The binder covers a loop-rich surface of adenine phosphoribosyltransferase from [Candida] intermedia, where nonpolar side chains lie among polar and charged ones. It is a minibinder of 66 residues in three helices. Everything said here about structures and binding comes from computed predictions, not measurements.

Target sequence: MSNEVAEIARELKTCLKQFPNFPQEGILFEDFLPIFANPDSFRKLVKAFQLHLEDKKVDYIVGLESRGFLFGPALALALNAGFIPVRKPGKLPGPTLSAEFQKEYGSDKFEIQQDVIPKDASIVIVDDILATGGSASAAGELVSKAGAKVIEYLFVMELDFLKGRDKLDAPTFTLLSGQIEKLKN

Starting binder sequence: GSEMDEAARIVLRAARRWLAAGGDGDEELRRAIIFVMAFLYMYMSTYEDSDPDLRRQLLEMLAALR

Predicted starting complex, target first:
């Protein structure tokens, strides 16, 4: 993480809204969604990701429904790249490619429009939270089925305890990762 | 279910194991488990059509770990 990106991340930590004693007594919950409601903090979030990617050629940002849509298009514009959504089944027009990932109990399915990603395109996949990594991994599979390459995964926040990063087949960056209390190994 | 439902099941198992092991001595692990459960409860309650039984279990386990 560059010094400038680290400085922006530290600054954005001050934009988190704190909810003491929520959901219960003695718990401090921190909400990052207010970052998007404030145009200055939102611009800084996009700038941090843009700077993080400055040495890479990015053809498309692929955003997962629905919170990858919060910043994915703005990042794409900042990078002079296209934006392509990944959605739950039945939401996209035309023929689609599909992928699913197995969970302990069932599976989740995702789709991308067929023939919208050029072959060999360089793709960055984005979402708000990296949890188990299943949805991001499925989106990576969709990009591969389209004949393109995932060069990086980007998230605002990561739940490190869940080790979702381990499911991803490209470098993974989380902007606020060092600001969430980490689990002891 | 959703990815967050799966995450909730994982952290609930971790919480039950922590309690079954006596629950003492690893305060950092306890705090980390509480953090993830509280985050998931809030996220699933606000932004997802999630399993209400899992949300209830998160809230009950948060009380148990307190």
């Amino acid at each position: 993480m560059s010094n400038e990106v680290a400085e922006i991340a530290r600054e954005l930590k001050t934009c988190l809204k704190q909810f003491p004693n929520f959901p219960q007594e003695g718990i401090l919950f921190e909400d990052f969604l207010p970052i998007f409601a404030n145009p200055d903090s939102f611009r800084k979030l996009v700038k941090a990701f843009q700077l993080h990617l400055e040495d890479k050629k990015v053809d498309y940002i692929v955003g997962l429904e629905s919170r990858g849509f919060l910043f994915g298009p703005a990042l794409a514009l900042a990078l002079n790249a296209g934006f392509i959504p990944v959605r739950k089944p039945g939401k996209l027009p035309g023929p689609t490619l599909s992928a699913e990932f197995q969970k302990e109990y069932g599976s989740d399915k995702f789709e991308i429009q067929q023939d919208v990603i050029p072959k060999d395109a360089s793709i960055v996949i984005v979402d708000d939270i990296l949890a188990t990594g299943g949805s991001a991994s499925a989106a990576g599979e969709l990009v591969s089925k389209a004949g393109a390459k995932v060069i990086e995964y980007l998230f605002v926040m990561e739940l490190d305890f869940l080790k979702g990063r381990d499911k991803l087949d490209a470098p993974t960056f989380t902007l606020l990762s060092g600001q969430i209390e980490k689990l002891k190994n | 279910g959703s990815e967050m439902d799966e995450a909730a099941r994982i952290v609930l198992r971790a919480a039950r194991r922590w309690l079954a092991a006596g629950g003492d001595g690893d305060e950092e692990l306890r705090r980390a488990i509480i953090f993830v459960m509280a985050f998931l409860y809030m996220y699933m309650s606000t932004y997802e059509d999630s399993d209400p039984d899992l949300r209830r279990q998160l809230l009950e386990m948060l009380a148990a770990l307190r």

Each trial makes substitutions in the current lead, initially the starting binder, and is judged against it.

## Trial 1

What happens with E6K, A38N and L40G?

Prediction: Computed binding goes down sharply, and the substitutions are dropped. In the lead, binder E6 rests against target K103 and T132, A38 against target P23, and L40 against target L159. The variant has no reliable placement, so its contacts are unknown. Lysine may repel K103, while glycine removes a nonpolar side chain and tends to weaken helices.

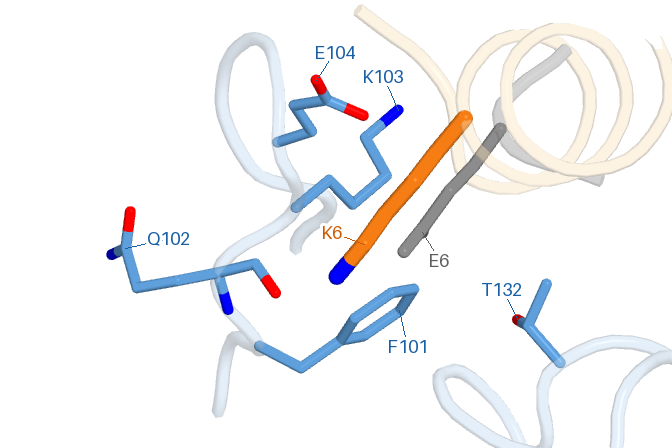
E6K, laid onto the earlier design's pose, is shown near target K103, E104 and T132, with the old side chain gray, the new one orange and target residues blue. The close-ups each come from a single predicted structure, whose polar contacts are dashed; the text goes by what most predictions agree on, which may be fewer bonds.

## Trial 2

How does the binder fare with A7F, V11T and I33L?

Prediction: The set is computed to be strongly unfavorable, so the lead stays. Binder A7 in helix 1 meets target L162, while V11 and helix 2's I33 meet target F161. No dependable pose emerges afterward. Phenylalanine may crowd this nonpolar patch, or threonine's hydroxyl may suit it poorly.

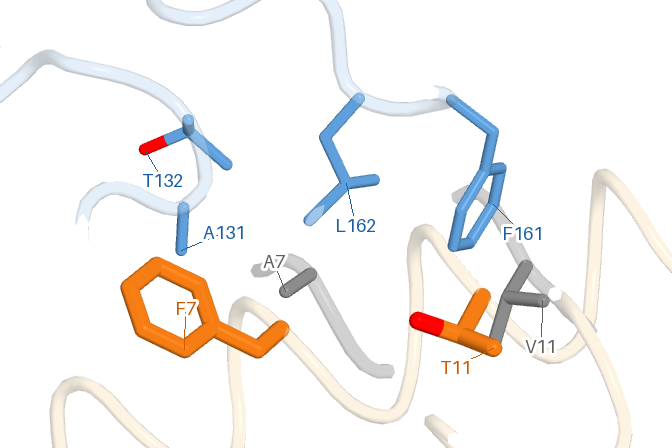
A7F and V11T are shown with target A131, T132, F161 and L162.

## Trial 3

What follows from A32F with A63Q?

Prediction: Computed binding goes down, and neither is kept. Binder A32 in helix 2 only grazes target L183, and A63 in helix 3 forms a backbone hydrogen bond to target Q24. Both side chains grow, but the variant's position is too uncertain to reveal whether either gets in the way.

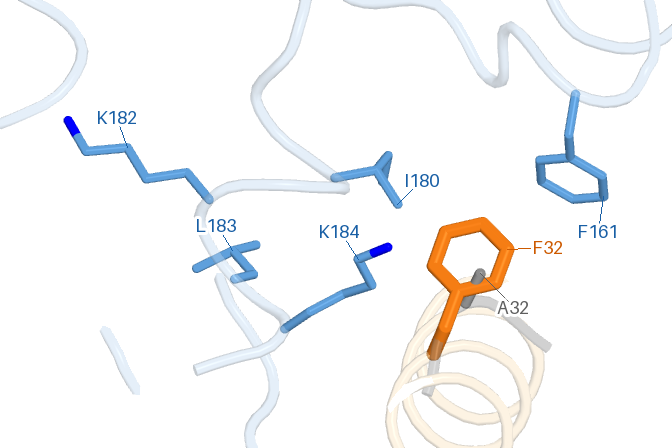
A32F is shown near target F161, I180 and L183.

## Trial 4

What do S2K, L40V and Y43H do?

Prediction: Together they are computed to be unfavorable, leaving the lead unchanged. Binder S2 brushes target K103 and D108, and L40 lies against target L159. Binder Y43 hydrogen-bonds to target R67 and D128 and leans on I129. The variant cannot be placed with confidence, but the shorter histidine and valine may fall short of these partners.

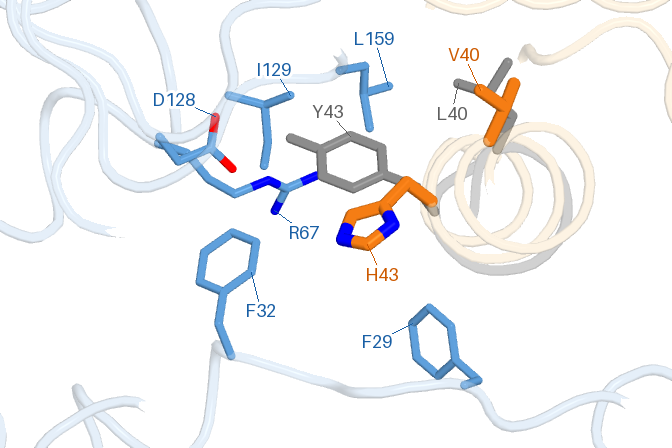
Y43H and L40V, laid onto the earlier design's pose, are shown with target R67, D128, I129 and L159.

## Trial 5

How do V36A and M42Y affect helix 2?

Prediction: Computed binding goes up, and this becomes the current lead. Binder Y42 keeps methionine's contacts with target F22 and F29 and adds a hydrogen bond to D31. A ring with a polar tip plausibly suits this aromatic and acidic site. Binder A36 gives up valine's contact with target F161 and only skims L159. Elsewhere, binder E6 gains a hydrogen bond to target E104's backbone, despite their like charges, and A63 loses its bond to target Q24. Neither substitution can be credited alone.

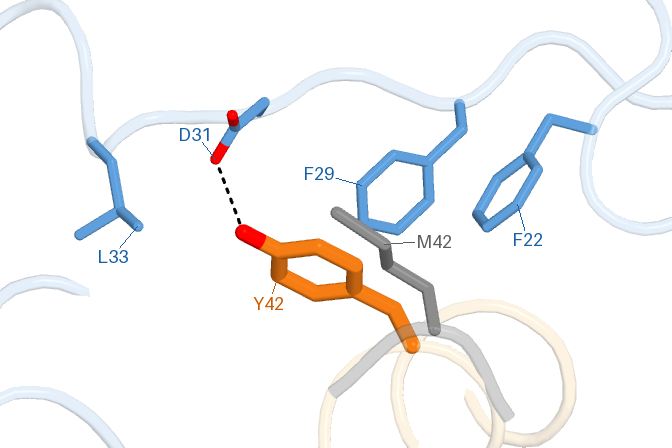
M42Y is shown with target F22, F29, D31 and L33.

## Trial 6

What comes of Y42L and R66H?

Prediction: Computed binding goes down, so both are discarded. Binder L42 still touches target F29 but loses F22 and the hydrogen bond to D31. At the binder's end, H66 retains arginine's bond to target E25's backbone and adds packing against Q24 and E25. Losing the tyrosine seems the likelier cost.

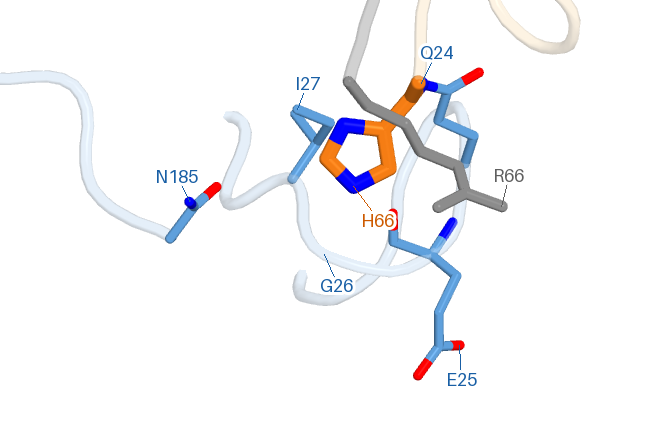
R66H is shown beside target Q24, E25, G26 and I27.

## Trial 7

Where do E48D and L59R leave the design?

Prediction: The pair is computed to be unfavorable and is set aside. Binder E48, in a loop, forms a salt bridge with target R67 that the shorter aspartate does not keep. Binder L59 in helix 3 lies on target P23 and bonds through its backbone to Q24, whereas arginine makes no lasting contact. Either loss could matter.

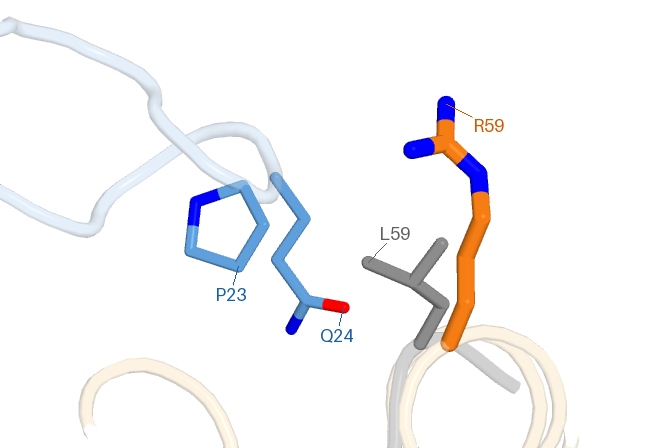
L59R is shown with target P23 and Q24.

## Trial 8

What does I33M do on its own?

Prediction: Computed binding goes up, and M33 joins the current lead. This helix 2 position packs against target F161 before and after. Meanwhile, binder Y42 loses its hydrogen bond to target D31, and binder Y47 leaves target L33. The contacts do not explain the gain, though flexible, unbranched methionine may fit the ring better.

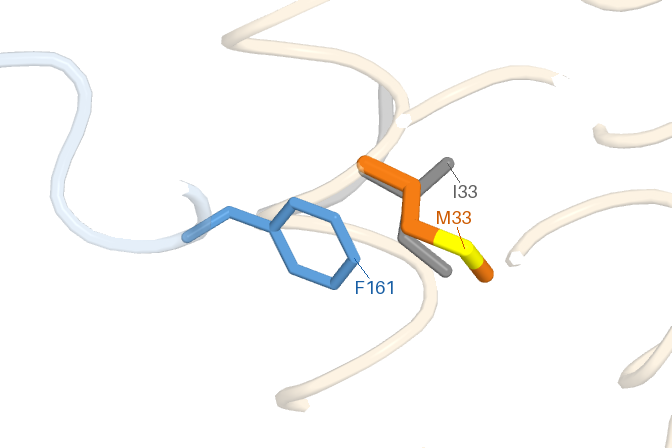
I33M is shown against target F161.

## Trial 9

What is the effect of A38F with Y43I?

Prediction: Computed binding goes down a long way, and the lead stands. Binder F38 extends from target P23 to I27 and F29. Binder I43 keeps only target I129, losing tyrosine's packing on R67 and hydrogen bond to D128. Binder Y42 regains its bond to target D31 but leaves F22, and binder L59 releases target Q24. The added nonpolar contact apparently cannot offset these losses, and its bulk may cause some of them.

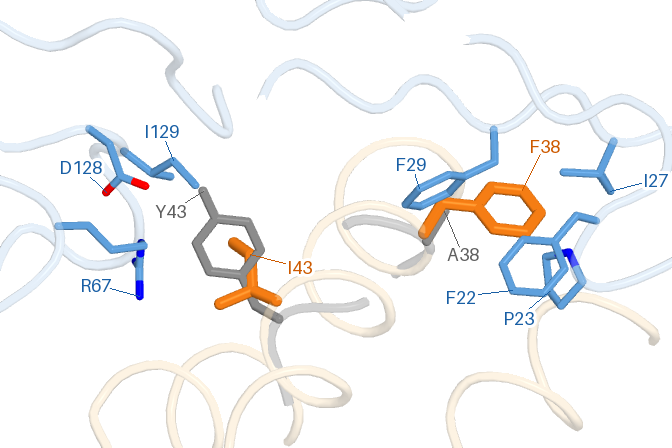
Y43I and A38F are shown with target P23, I27, F29, R67, D128 and I129.

## Trial 10

How do E3K and R66Q play out?

Prediction: They are computed to be highly unfavorable and go no further. Binder E3 in helix 1 hydrogen-bonds to the target backbone from T132 through S135 and to the T132 and S135 side chains. Lysine trades this network for a salt bridge with target D127, and binder G1, M4 and A7 lose contacts too. Binder Q66 keeps the bond to target E25's backbone. The site probably prefers a carboxylate, which can accept bonds from backbone amides and hydroxyls.

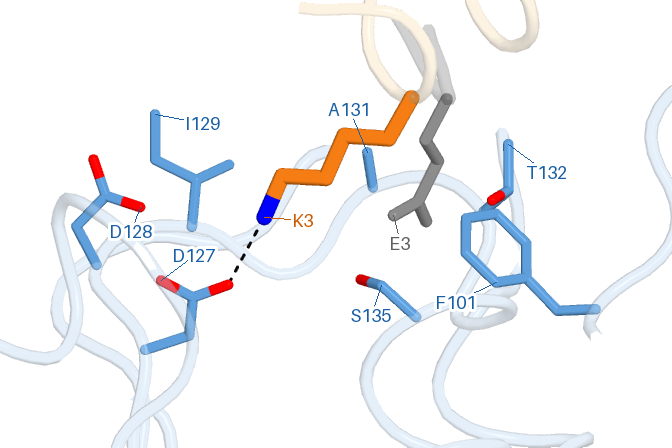
E3K is shown with target F101, D127, T132 and S135.

## Trial 11

And if E3K comes with Y43F?

Prediction: Computed binding goes down, and the lead is retained. Binder K3 again pairs with target D127 and now bonds to S135, but most of the glutamate's network is gone. Binder F43 cannot hydrogen-bond to target D128, though it keeps R67 and I129 and adds F32 and L33. The same helix 1 contacts vanish as in trial 10, which implicates E3K without isolating it.

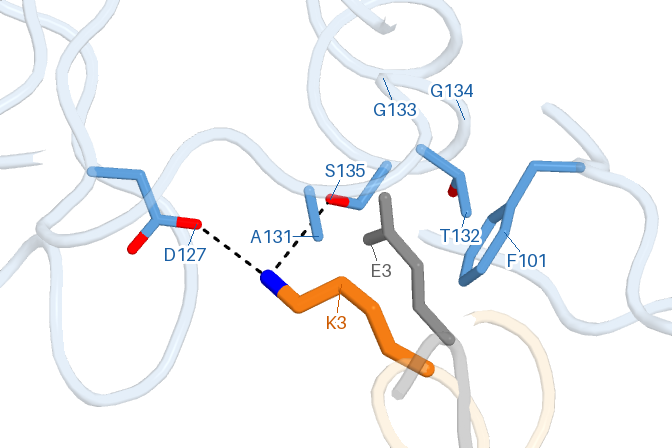
E3K is shown with target D127 and the stretch from A131 to S135.

## Trial 12

What results from E6W, R13H and A63Q?

Prediction: This combination is computed to be unfavorable and is not adopted. Binder W6 packs on target E104 and Y105 but loses glutamate's contact with K103 and bond to E104's backbone. Binder H13 loses arginine's salt bridge to target E104, while position 63 remains barely in reach of target Q24. The lost polar pairings probably outweigh relief from the like charges of E6 and E104.

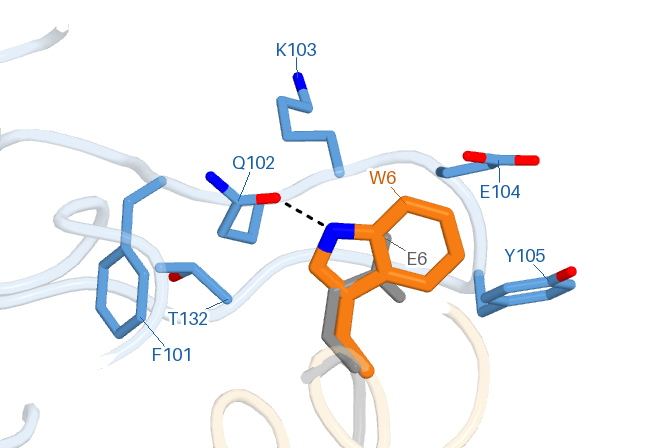
E6W is shown near target K103, E104 and Y105.

## Trial 13

How does the interface respond to A38T and F39Y?

Prediction: Computed binding goes up, and both enter the current lead. Binder T38 keeps target P23 and adds F29. Binder Y39 holds target F29, M157 and L159, gives up F32, and gains a hydrogen bond to E30's backbone. These modest additions plausibly suit a nonpolar site with an available backbone partner, though their separate effects are unknown.

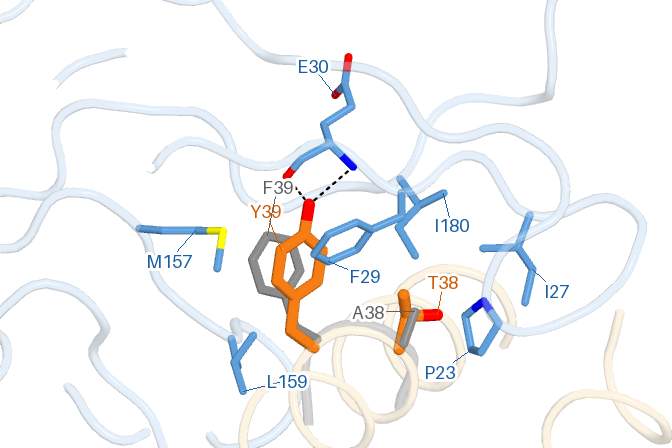
F39Y and A38T are shown with target P23, F29, E30, M157 and L159.

## Trial 14

What happens with M4K, A7K and F35D?

Prediction: Computed binding goes down steeply, and all are rejected. In the lead, binder M4 touches target A131, A7 touches target L162, and F35 lies on target M157, L159 and I180. The variant yields no trustworthy pose. Each substitution puts a charge against nonpolar surface, where shedding water is likely to be costly.

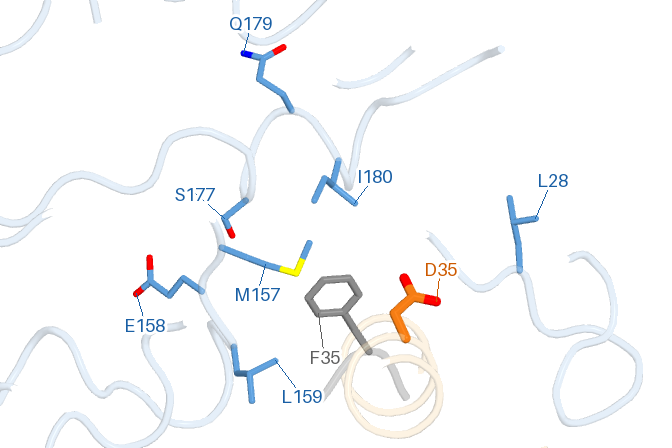
F35D is shown near target M157, L159 and I180.

## Trial 15

What about V11W, F35D and Y39P?

Prediction: The trio is computed to be very unfavorable, so the lead holds. Its placement is unresolved, leaving only inference. Tryptophan may be too large where binder V11 meets target F161, and aspartate again replaces the nonpolar F35. Proline removes the ring and hydroxyl of binder Y39 and could distort helix 2.

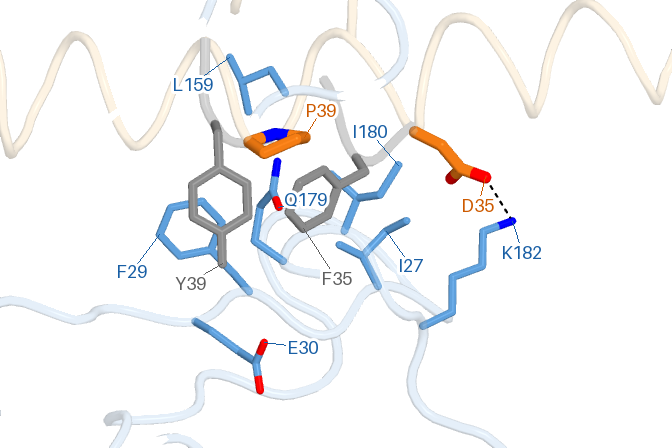
Y39P and F35D are shown with target F29, E30, L159 and I180.

## Trial 16

What changes with A14V and L59I?

Prediction: Computed binding goes down, and neither carries forward. Binder V14 touches target F161 as alanine does. Binder I59 keeps target P23 but loses the backbone bond to Q24. Target I27 loses binder I34 and L62 while gaining T38. Both new side chains branch close to the backbone, which helices tend to tolerate less well.

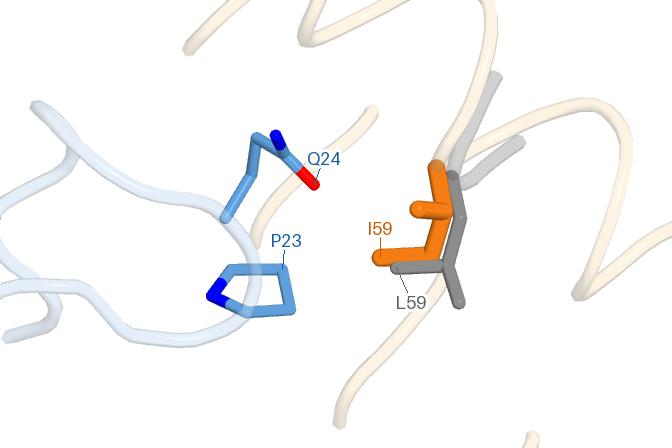
L59I is shown with target P23 and Q24.

## Trial 17

What do G1S, A32S and E60L bring?

Prediction: The set is computed to be favorable and becomes the current lead. Binder S1 grazes target K88, where glycine has no stable contact. Binder S32 touches target F161 more lightly than alanine, and L60, like glutamate, hardly reaches target Q24. These marginal contacts leave the gain unexplained.

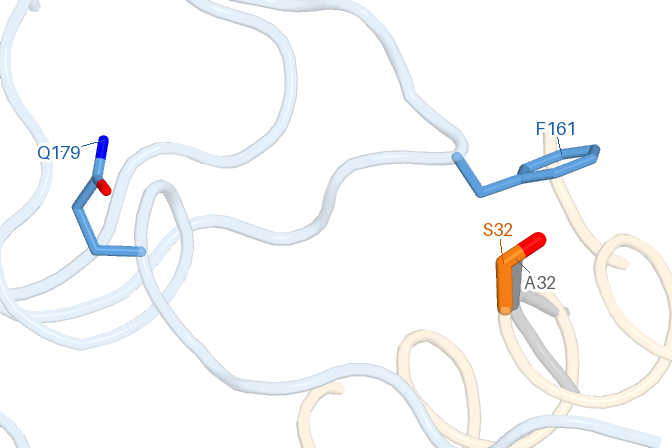
A32S is shown near target F161 and Q179.

## The best design and what the target favors

The design from trial 17 is the best overall, combining G1S, A32S, I33M, V36A, A38T, F39Y, M42Y and E60L. Its computed binding is far above the starting binder's, and its interface is predicted with confidence.

Final binder sequence: SSEMDEAARIVLRAARRWLAAGGDGDEELRRSMIFAMTYLYYYMSTYEDSDPDLRRQLLLMLAALR

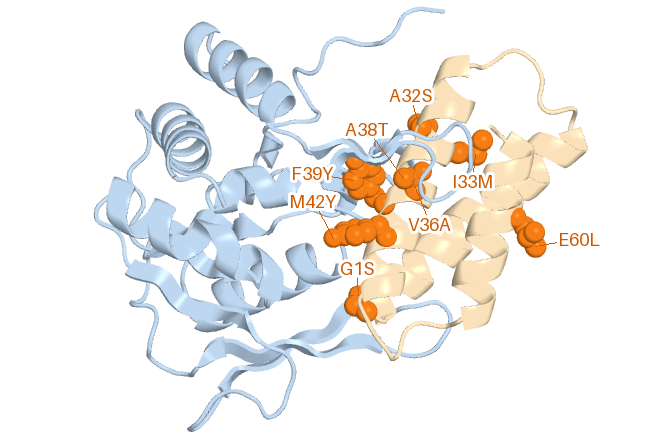
The final complex is shown with the target pale blue, the binder pale orange and side chains that differ from the start as orange spheres.

The predictions favor nonpolar cover for target F161 and L162, supplied by binder A7, I10, V11, A14 and M33, and for target M157 and L159, supplied by binder F35, Y39 and L40. Methionine over isoleucine at binder position 33 is the only preference tested alone. Around target P23 and F29, the favored design uses threonine at binder position 38, tyrosine at 42 and leucine at 59.

Among polar contacts, the predictions favor binder E3 at the target's T132 to S135 stretch and binder R13 opposite target E104. They also favor tyrosines that both pack and hydrogen-bond, with binder Y39 reaching target E30's backbone and binder Y43 reaching target D128.

They weigh against a positive charge at binder position 3, charges facing the nonpolar patches, large rings at 7 or 11, and glycine or proline within helix 2's contact face, although each of these was tried only alongside other substitutions.